The binder covers a mostly helical face of acyl carrier protein from Pseudomonadota, where exposed hydrophobic side chains lie among acidic residues and neighbouring loops. All structures and binding effects described here are computational estimates, and confirming them would take experiments.

Target sequence: MSDTPATPLSRDQIEADLCTILTDMTTDWDLEYDEPINGETRLMADLAFESIDVVQLVVAIEGHFKKRQMHFEHLLMVDGRYVQELQVKQISEFLEKALAA

Starting sequence of the 94-residue minibinder: SLEEILRRFRELLERVRREISGDSEEDRRFRRIMSKALKVMEELLEVYREEPGESAKENFSIALGFLYDLYEEFGGNEEIEEAIDIFREFLEEL

From the binder's second helix, Arg29 and Lys36 form salt bridges with target Glu50 and Asp53, while Val40 and Leu44 rest against target Val55. From its third helix, Phe66 meets target Ser51, Val54, Val55 and Tyr82. Each candidate is made from, and compared with, the parent sequence, meaning the best design so far.

The first candidate has methionine in place of Asp69, a third-helix residue that grazes target Tyr82. The mutation is predicted to be neutral and is not kept. Methionine lies more fully against the tyrosine ring, but this added nonpolar contact seems to be worth little.

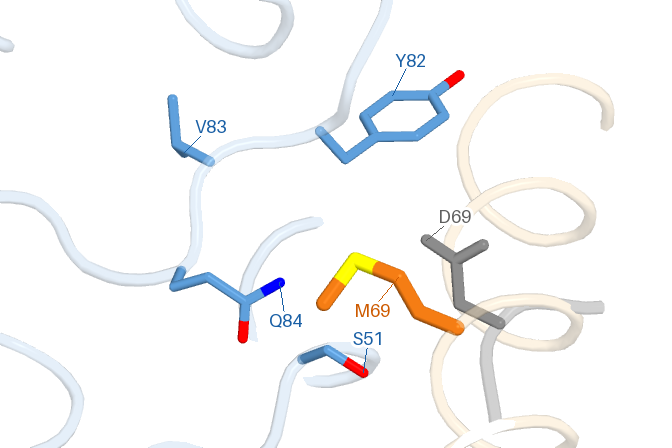
Methionine (orange) in place of binder Asp69 (gray), with target Ser51, Tyr82, Val83 and Gln84 in blue. The close-ups each come from a single predicted structure, whose polar contacts are dashed; the text counts only contacts that most of the models share.

Next comes glutamine in place of Glu58, which sits in the third helix and only brushes target Gln69. Predicted affinity stays about level, and the parent sequence stands. Glutamine makes the same faint contact, suggesting that the negative charge matters little here.

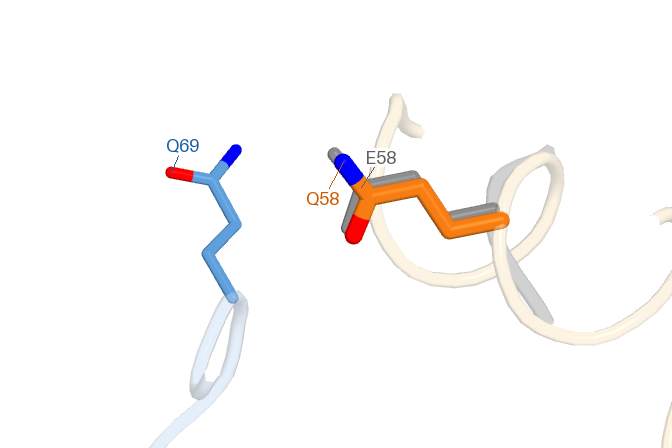
Glutamine in place of binder Glu58, beside target Gln69.

In the loop between the second and third helices, a candidate puts glycine in place of Glu54, also in slight contact with target Gln69. Predicted affinity rises, and Gly54 enters the parent sequence. Its backbone makes a hydrogen bond to Gln69, and binder Ser55 gains one to target Glu62. Glycine allows backbone angles that other residues disfavor, which may let the loop settle against the target.

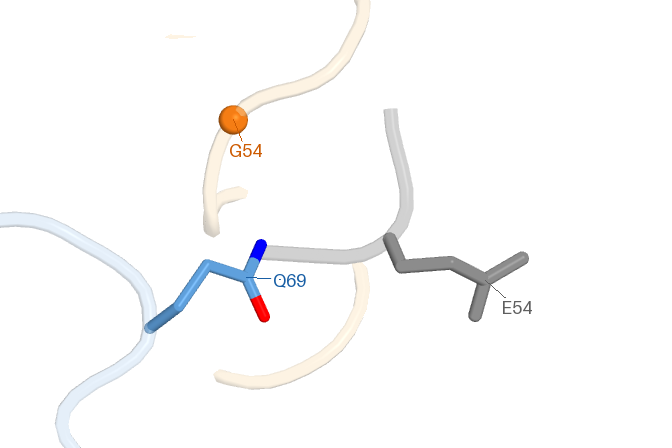
Glycine in place of binder Glu54 near target Gln69, with the old binder laid onto the new pose.

Valine in place of Arg29 changes the second-helix residue that lies against target Glu50 and pairs with its charge. This candidate scores far below the parent sequence and is dropped. Valine hardly reaches Glu50. Binder Lys36 picks up a salt bridge to that glutamate, and Val40 and Leu44 gain contacts, but these apparently cannot substitute for the long, positive arginine.

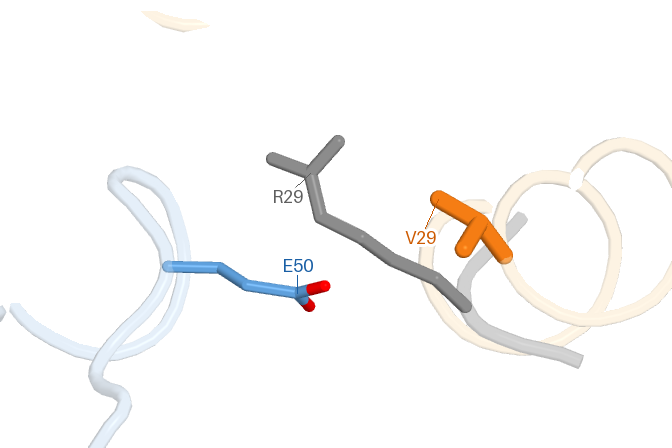
Valine in place of binder Arg29, with target Glu50.

Two third-helix mutations come together: threonine in place of Ser61 and leucine in place of Gly65. Both original residues skim target Tyr82. The pair is expected to hurt binding, so neither is kept. Thr61 has no lasting target contact and Leu65 still only skims the ring, although binder Lys36 now meets target Trp29. The contacts do not explain the decline, and neither mutation can be singled out.

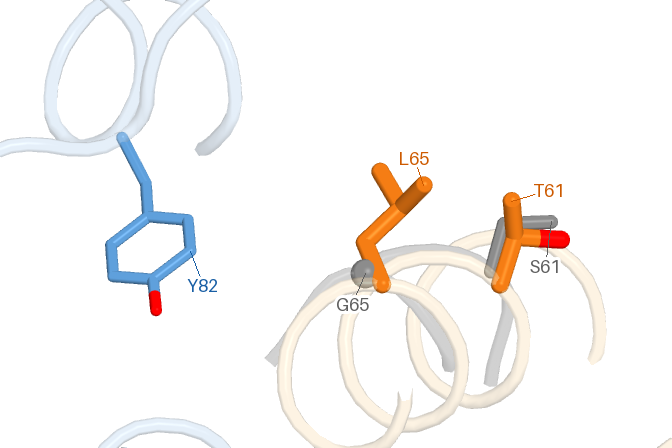
Threonine and leucine in place of binder Ser61 and Gly65, near target Tyr82.

Another candidate carries phenylalanine in place of Asn59, which hydrogen-bonds from the third helix to target Glu62. The mutation is predicted to boost binding and is carried forward. The ring nestles against target Val58, Val59, Glu62 and Phe72, while binder Glu43 and Leu44 gain packing against target Gln56 and Val55, respectively. Covering this largely hydrophobic patch probably outweighs the lost hydrogen bond.

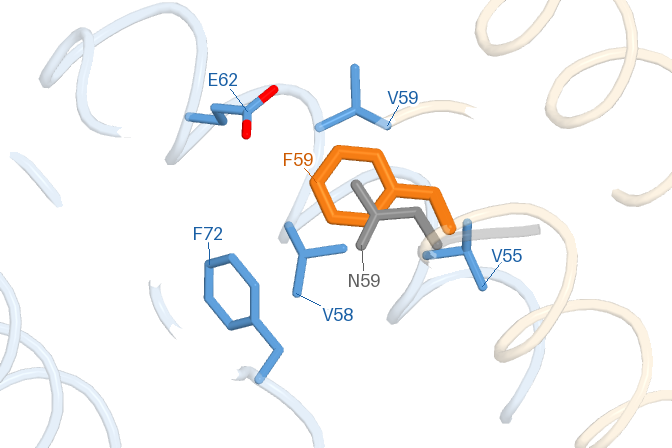
Phenylalanine in place of binder Asn59, among target Val55, Val58, Val59, Glu62 and Phe72.

Aspartate in place of Glu51 shortens a loop residue that leans on target Arg68 and forms a salt bridge with it. The candidate scores about even with the parent sequence, which keeps its glutamate. Aspartate preserves the bridge without the packing, and binder Glu43 no longer packs against target Gln56. Either acid seems able to supply the charge pairing.

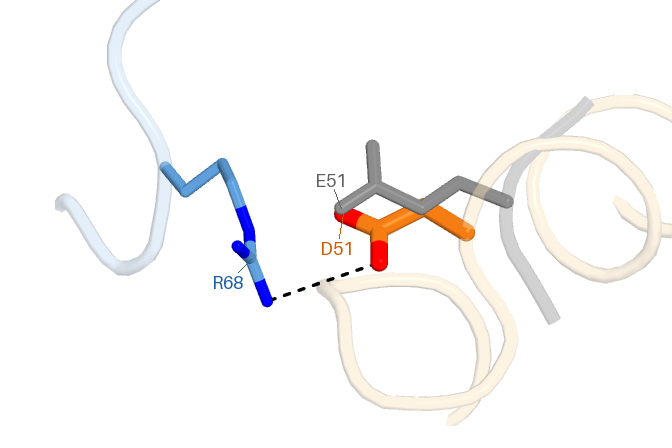
Aspartate in place of binder Glu51, with target Arg68.

The next candidate combines leucine in place of Glu43 with isoleucine in place of Leu64. Glu43, in the second helix, touches and hydrogen-bonds to target Gln56, whereas Leu64, in the third, has no consistent target partner. Together the mutations are predicted to be beneficial, and both join the parent sequence. Leu43 spans target Gln56 and Val59, Ile64 stays out of the interface, and binder Ala63 loses contact with target Val55. Extra hydrophobic coverage by Leu43 is a plausible reason, though neither mutation is tested alone.

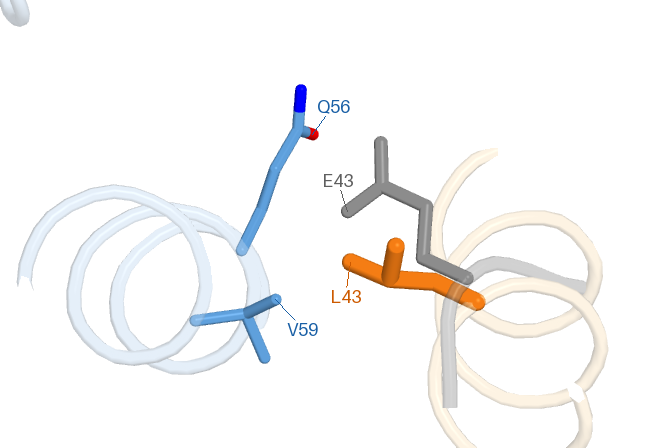
Leucine in place of binder Glu43, with target Gln56 and Val59.

On the second helix, lysine in place of Arg32 is paired with proline in place of Leu43. Arg32 just reaches target Glu50, and Leu43 covers target Gln56 and Val59. Predicted affinity falls sharply, and the pair is discarded. Lys32 holds no regular contact, Pro43 merely grazes Val59, and binder Val40 and Val47 come away from target Ile52 and Val59. Proline lacks the amide hydrogen that a helix relies on, so distortion is a likely cause, although the lysine may contribute.

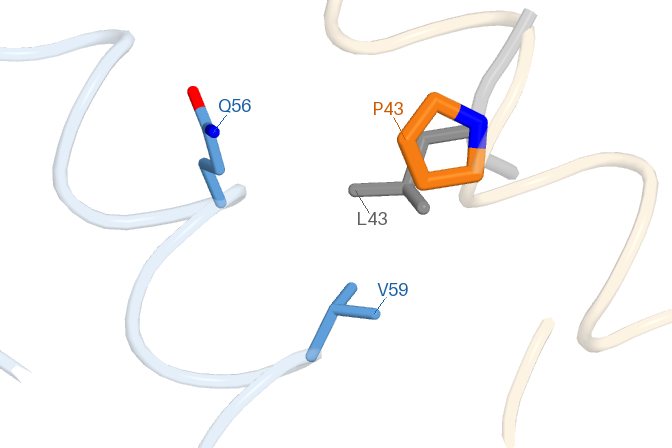
Proline in place of binder Leu43, with target Gln56 and Val59.

Arginine in place of Glu26 and phenylalanine in place of Lys39 alter two second-helix positions with no persistent target contact. The combination is predicted to be strongly deleterious and is set aside. Arg26 finds no partner, and Phe39 only brushes target Gln56. Binder Val40, Phe59 and Ile62 gain contacts, but Arg29 and Ile33 lose their packing against target Glu50, as does Lys36 against target Ile52. The early part of the helix may shift, perhaps because Arg26 adds positive charge near Arg29.

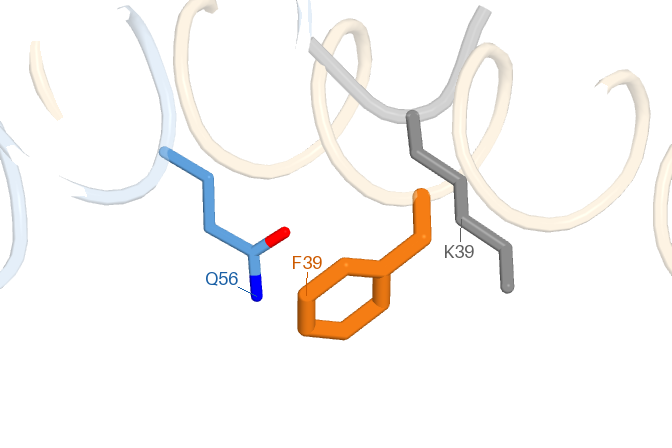
Phenylalanine in place of binder Lys39, beside target Gln56.

Arginine in place of Phe59 exchanges the ring resting on target Val58, Val59, Glu62 and Phe72 for a charged chain. This is predicted to diminish binding greatly, so Phe59 stays. Arginine forms a salt bridge with Glu62 but gives up the ring's packing. Binder Ala63 regains target Val55, while Ser55 loses its hydrogen bond and Lys36 and Val47 lose nonpolar contacts. As with asparagine, a polar link to Glu62 appears less valuable than covering the patch beside it.

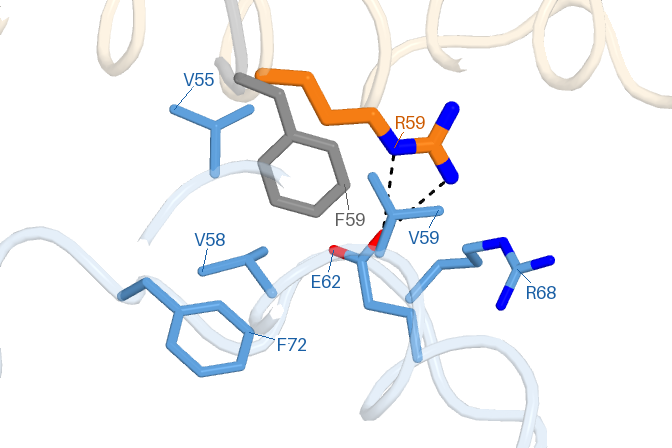
Arginine in place of binder Phe59, among target Val55, Val58, Val59, Glu62, Arg68 and Phe72.

Serine in place of Ala37 adds a hydroxyl where the second helix lightly touches target Ile52. Predicted affinity is essentially unchanged, and alanine is retained. Serine touches Ile52 just as lightly, while binder Lys36 loses its contact with that residue. Both small side chains seem to fit.

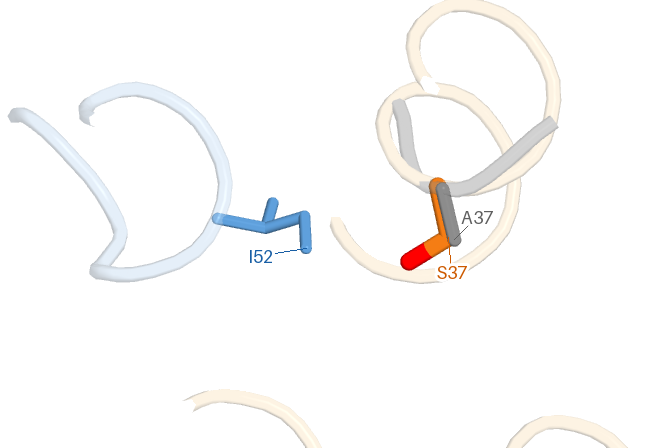
Serine in place of binder Ala37, near target Ile52.

A further candidate joins phenylalanine in place of Lys39 with methionine in place of Asp69. Lys39 has no stable target contact, and Asp69 grazes target Tyr82 and Gln84. The pair is predicted to be neutral and is not adopted. Phe39 lies against target Gln56, Met69 against Tyr82 and Gln84, and binder Glu72 forms a salt bridge with target Arg81. Binder Phe66 loses target Val55, which may offset these gains. Since Phe39 is tolerated here, its earlier poor showing may stem from Arg26 or from that particular combination.

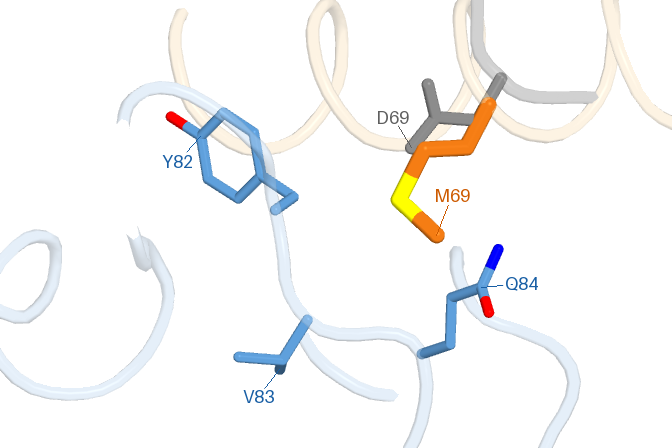
Methionine in place of binder Asp69, with target Tyr82, Val83 and Gln84.

Arginine in place of Ile33 puts a positive charge at a second-helix position that rests against target Glu50. The candidate scores far below the parent sequence, and Ile33 remains. Arg33 packs against Glu50 and forms a salt bridge, but binder Arg29 loses both of those interactions. Leu43 also leaves target Gln56, though Val40, Phe59 and Ile62 gain contacts. The new arginine seems to displace the existing one, possibly shifting the helix.

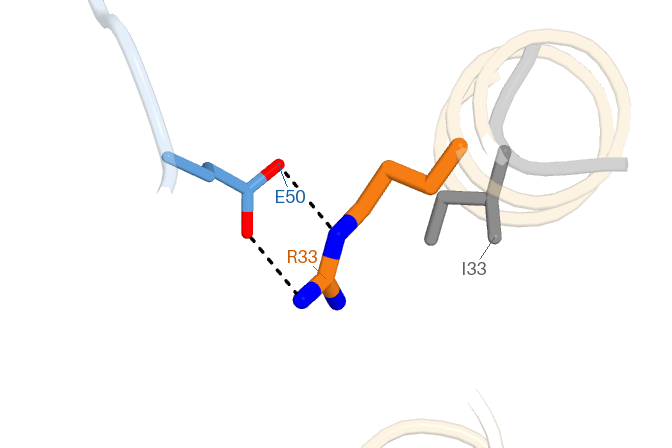
Arginine in place of binder Ile33 near target Glu50, with the old binder laid onto the new pose.

Glycine in place of Ser1 changes the binder's amino terminus, which has no sustained contact with the target. It is expected neither to help nor to hurt, and is not kept. Glycine makes no contact either, as suits a position remote from the interface.

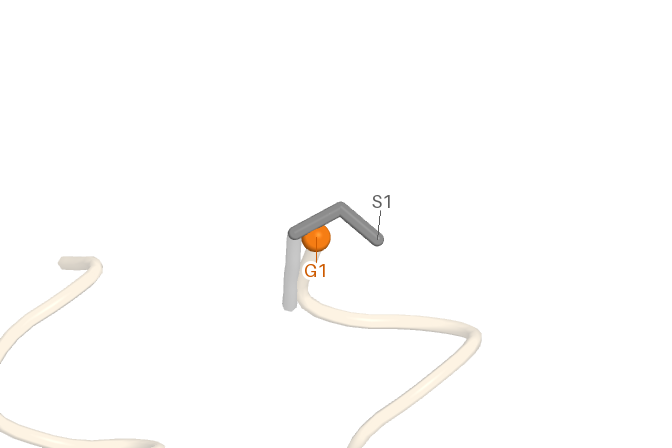
Glycine in place of binder Ser1, with no target residue near enough to draw.

Threonine in place of Leu44 alters a second-helix residue that sits against target Val55. Predicted affinity falls steeply, leaving the parent sequence as it is. Thr44 no longer holds a target contact, and binder Val47 loses target Val59, although Ile62 now meets Val55. A short, polar, beta-branched side chain probably covers these valines poorly and may also weaken the helix.

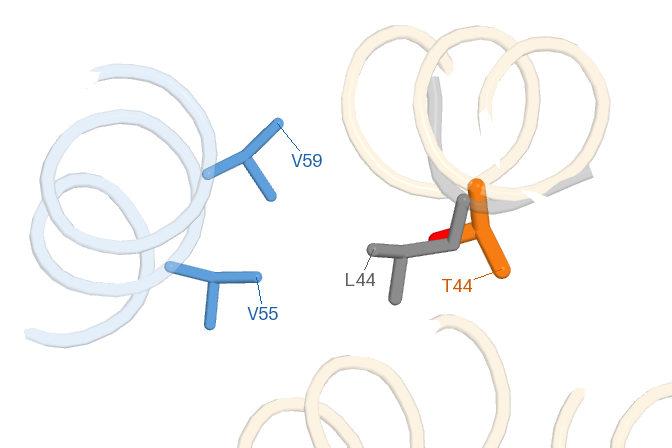
Threonine in place of binder Leu44, with target Val55 and Val59.

The best design carries glycine in place of Glu54, phenylalanine in place of Asn59, leucine in place of Glu43 and isoleucine in place of Leu64. In the predictions it scores far above the starting design, and its interface is modelled with confidence.

Final sequence: SLEEILRRFRELLERVRREISGDSEEDRRFRRIMSKALKVMELLLEVYREEPGGSAKEFFSIAIGFLYDLYEEFGGNEEIEEAIDIFREFLEEL

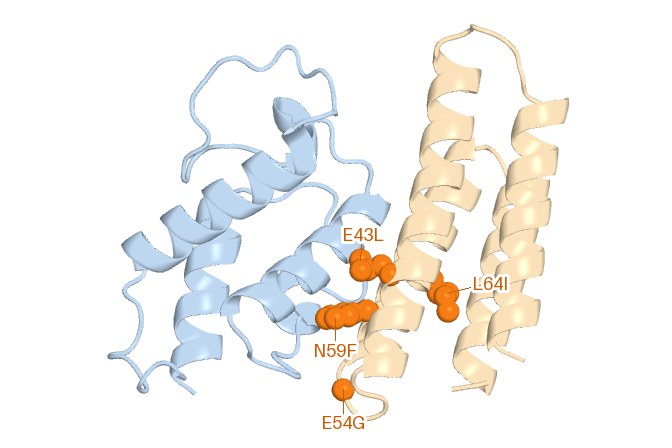
The final complex, with the target pale blue, the binder pale orange and side chains that differ from the start as orange spheres.

Against this target, the predictions favor a hydrophobic centre bordered by complementary charges. Binder Phe59 covers target Val58, Val59 and Phe72, and outscores both polar alternatives. Aliphatic side chains at binder positions 40, 43, 44 and 47 follow target Ile52, Val55 and Val59. Binder Phe66 near target Tyr82, Ile62 on Leu76 and Leu67 on Ile52 extend the modelled core, although no candidate varies them.

Around that centre, the favored arrangement has binder Arg29 paired with target Glu50 and flanked by nonpolar Ile33, Lys36 facing target Asp53, and an acid at position 51 facing target Arg68. Glycine suits loop position 54, with neighbouring Ser55 hydrogen-bonded to target Glu62. Added bulk near target Tyr82 brings no predicted gain in the candidates tried. The predictions argue against proline within the second helix, polar side chains at positions 44 and 59, a short nonpolar residue at 29, and a second arginine competing for Glu50.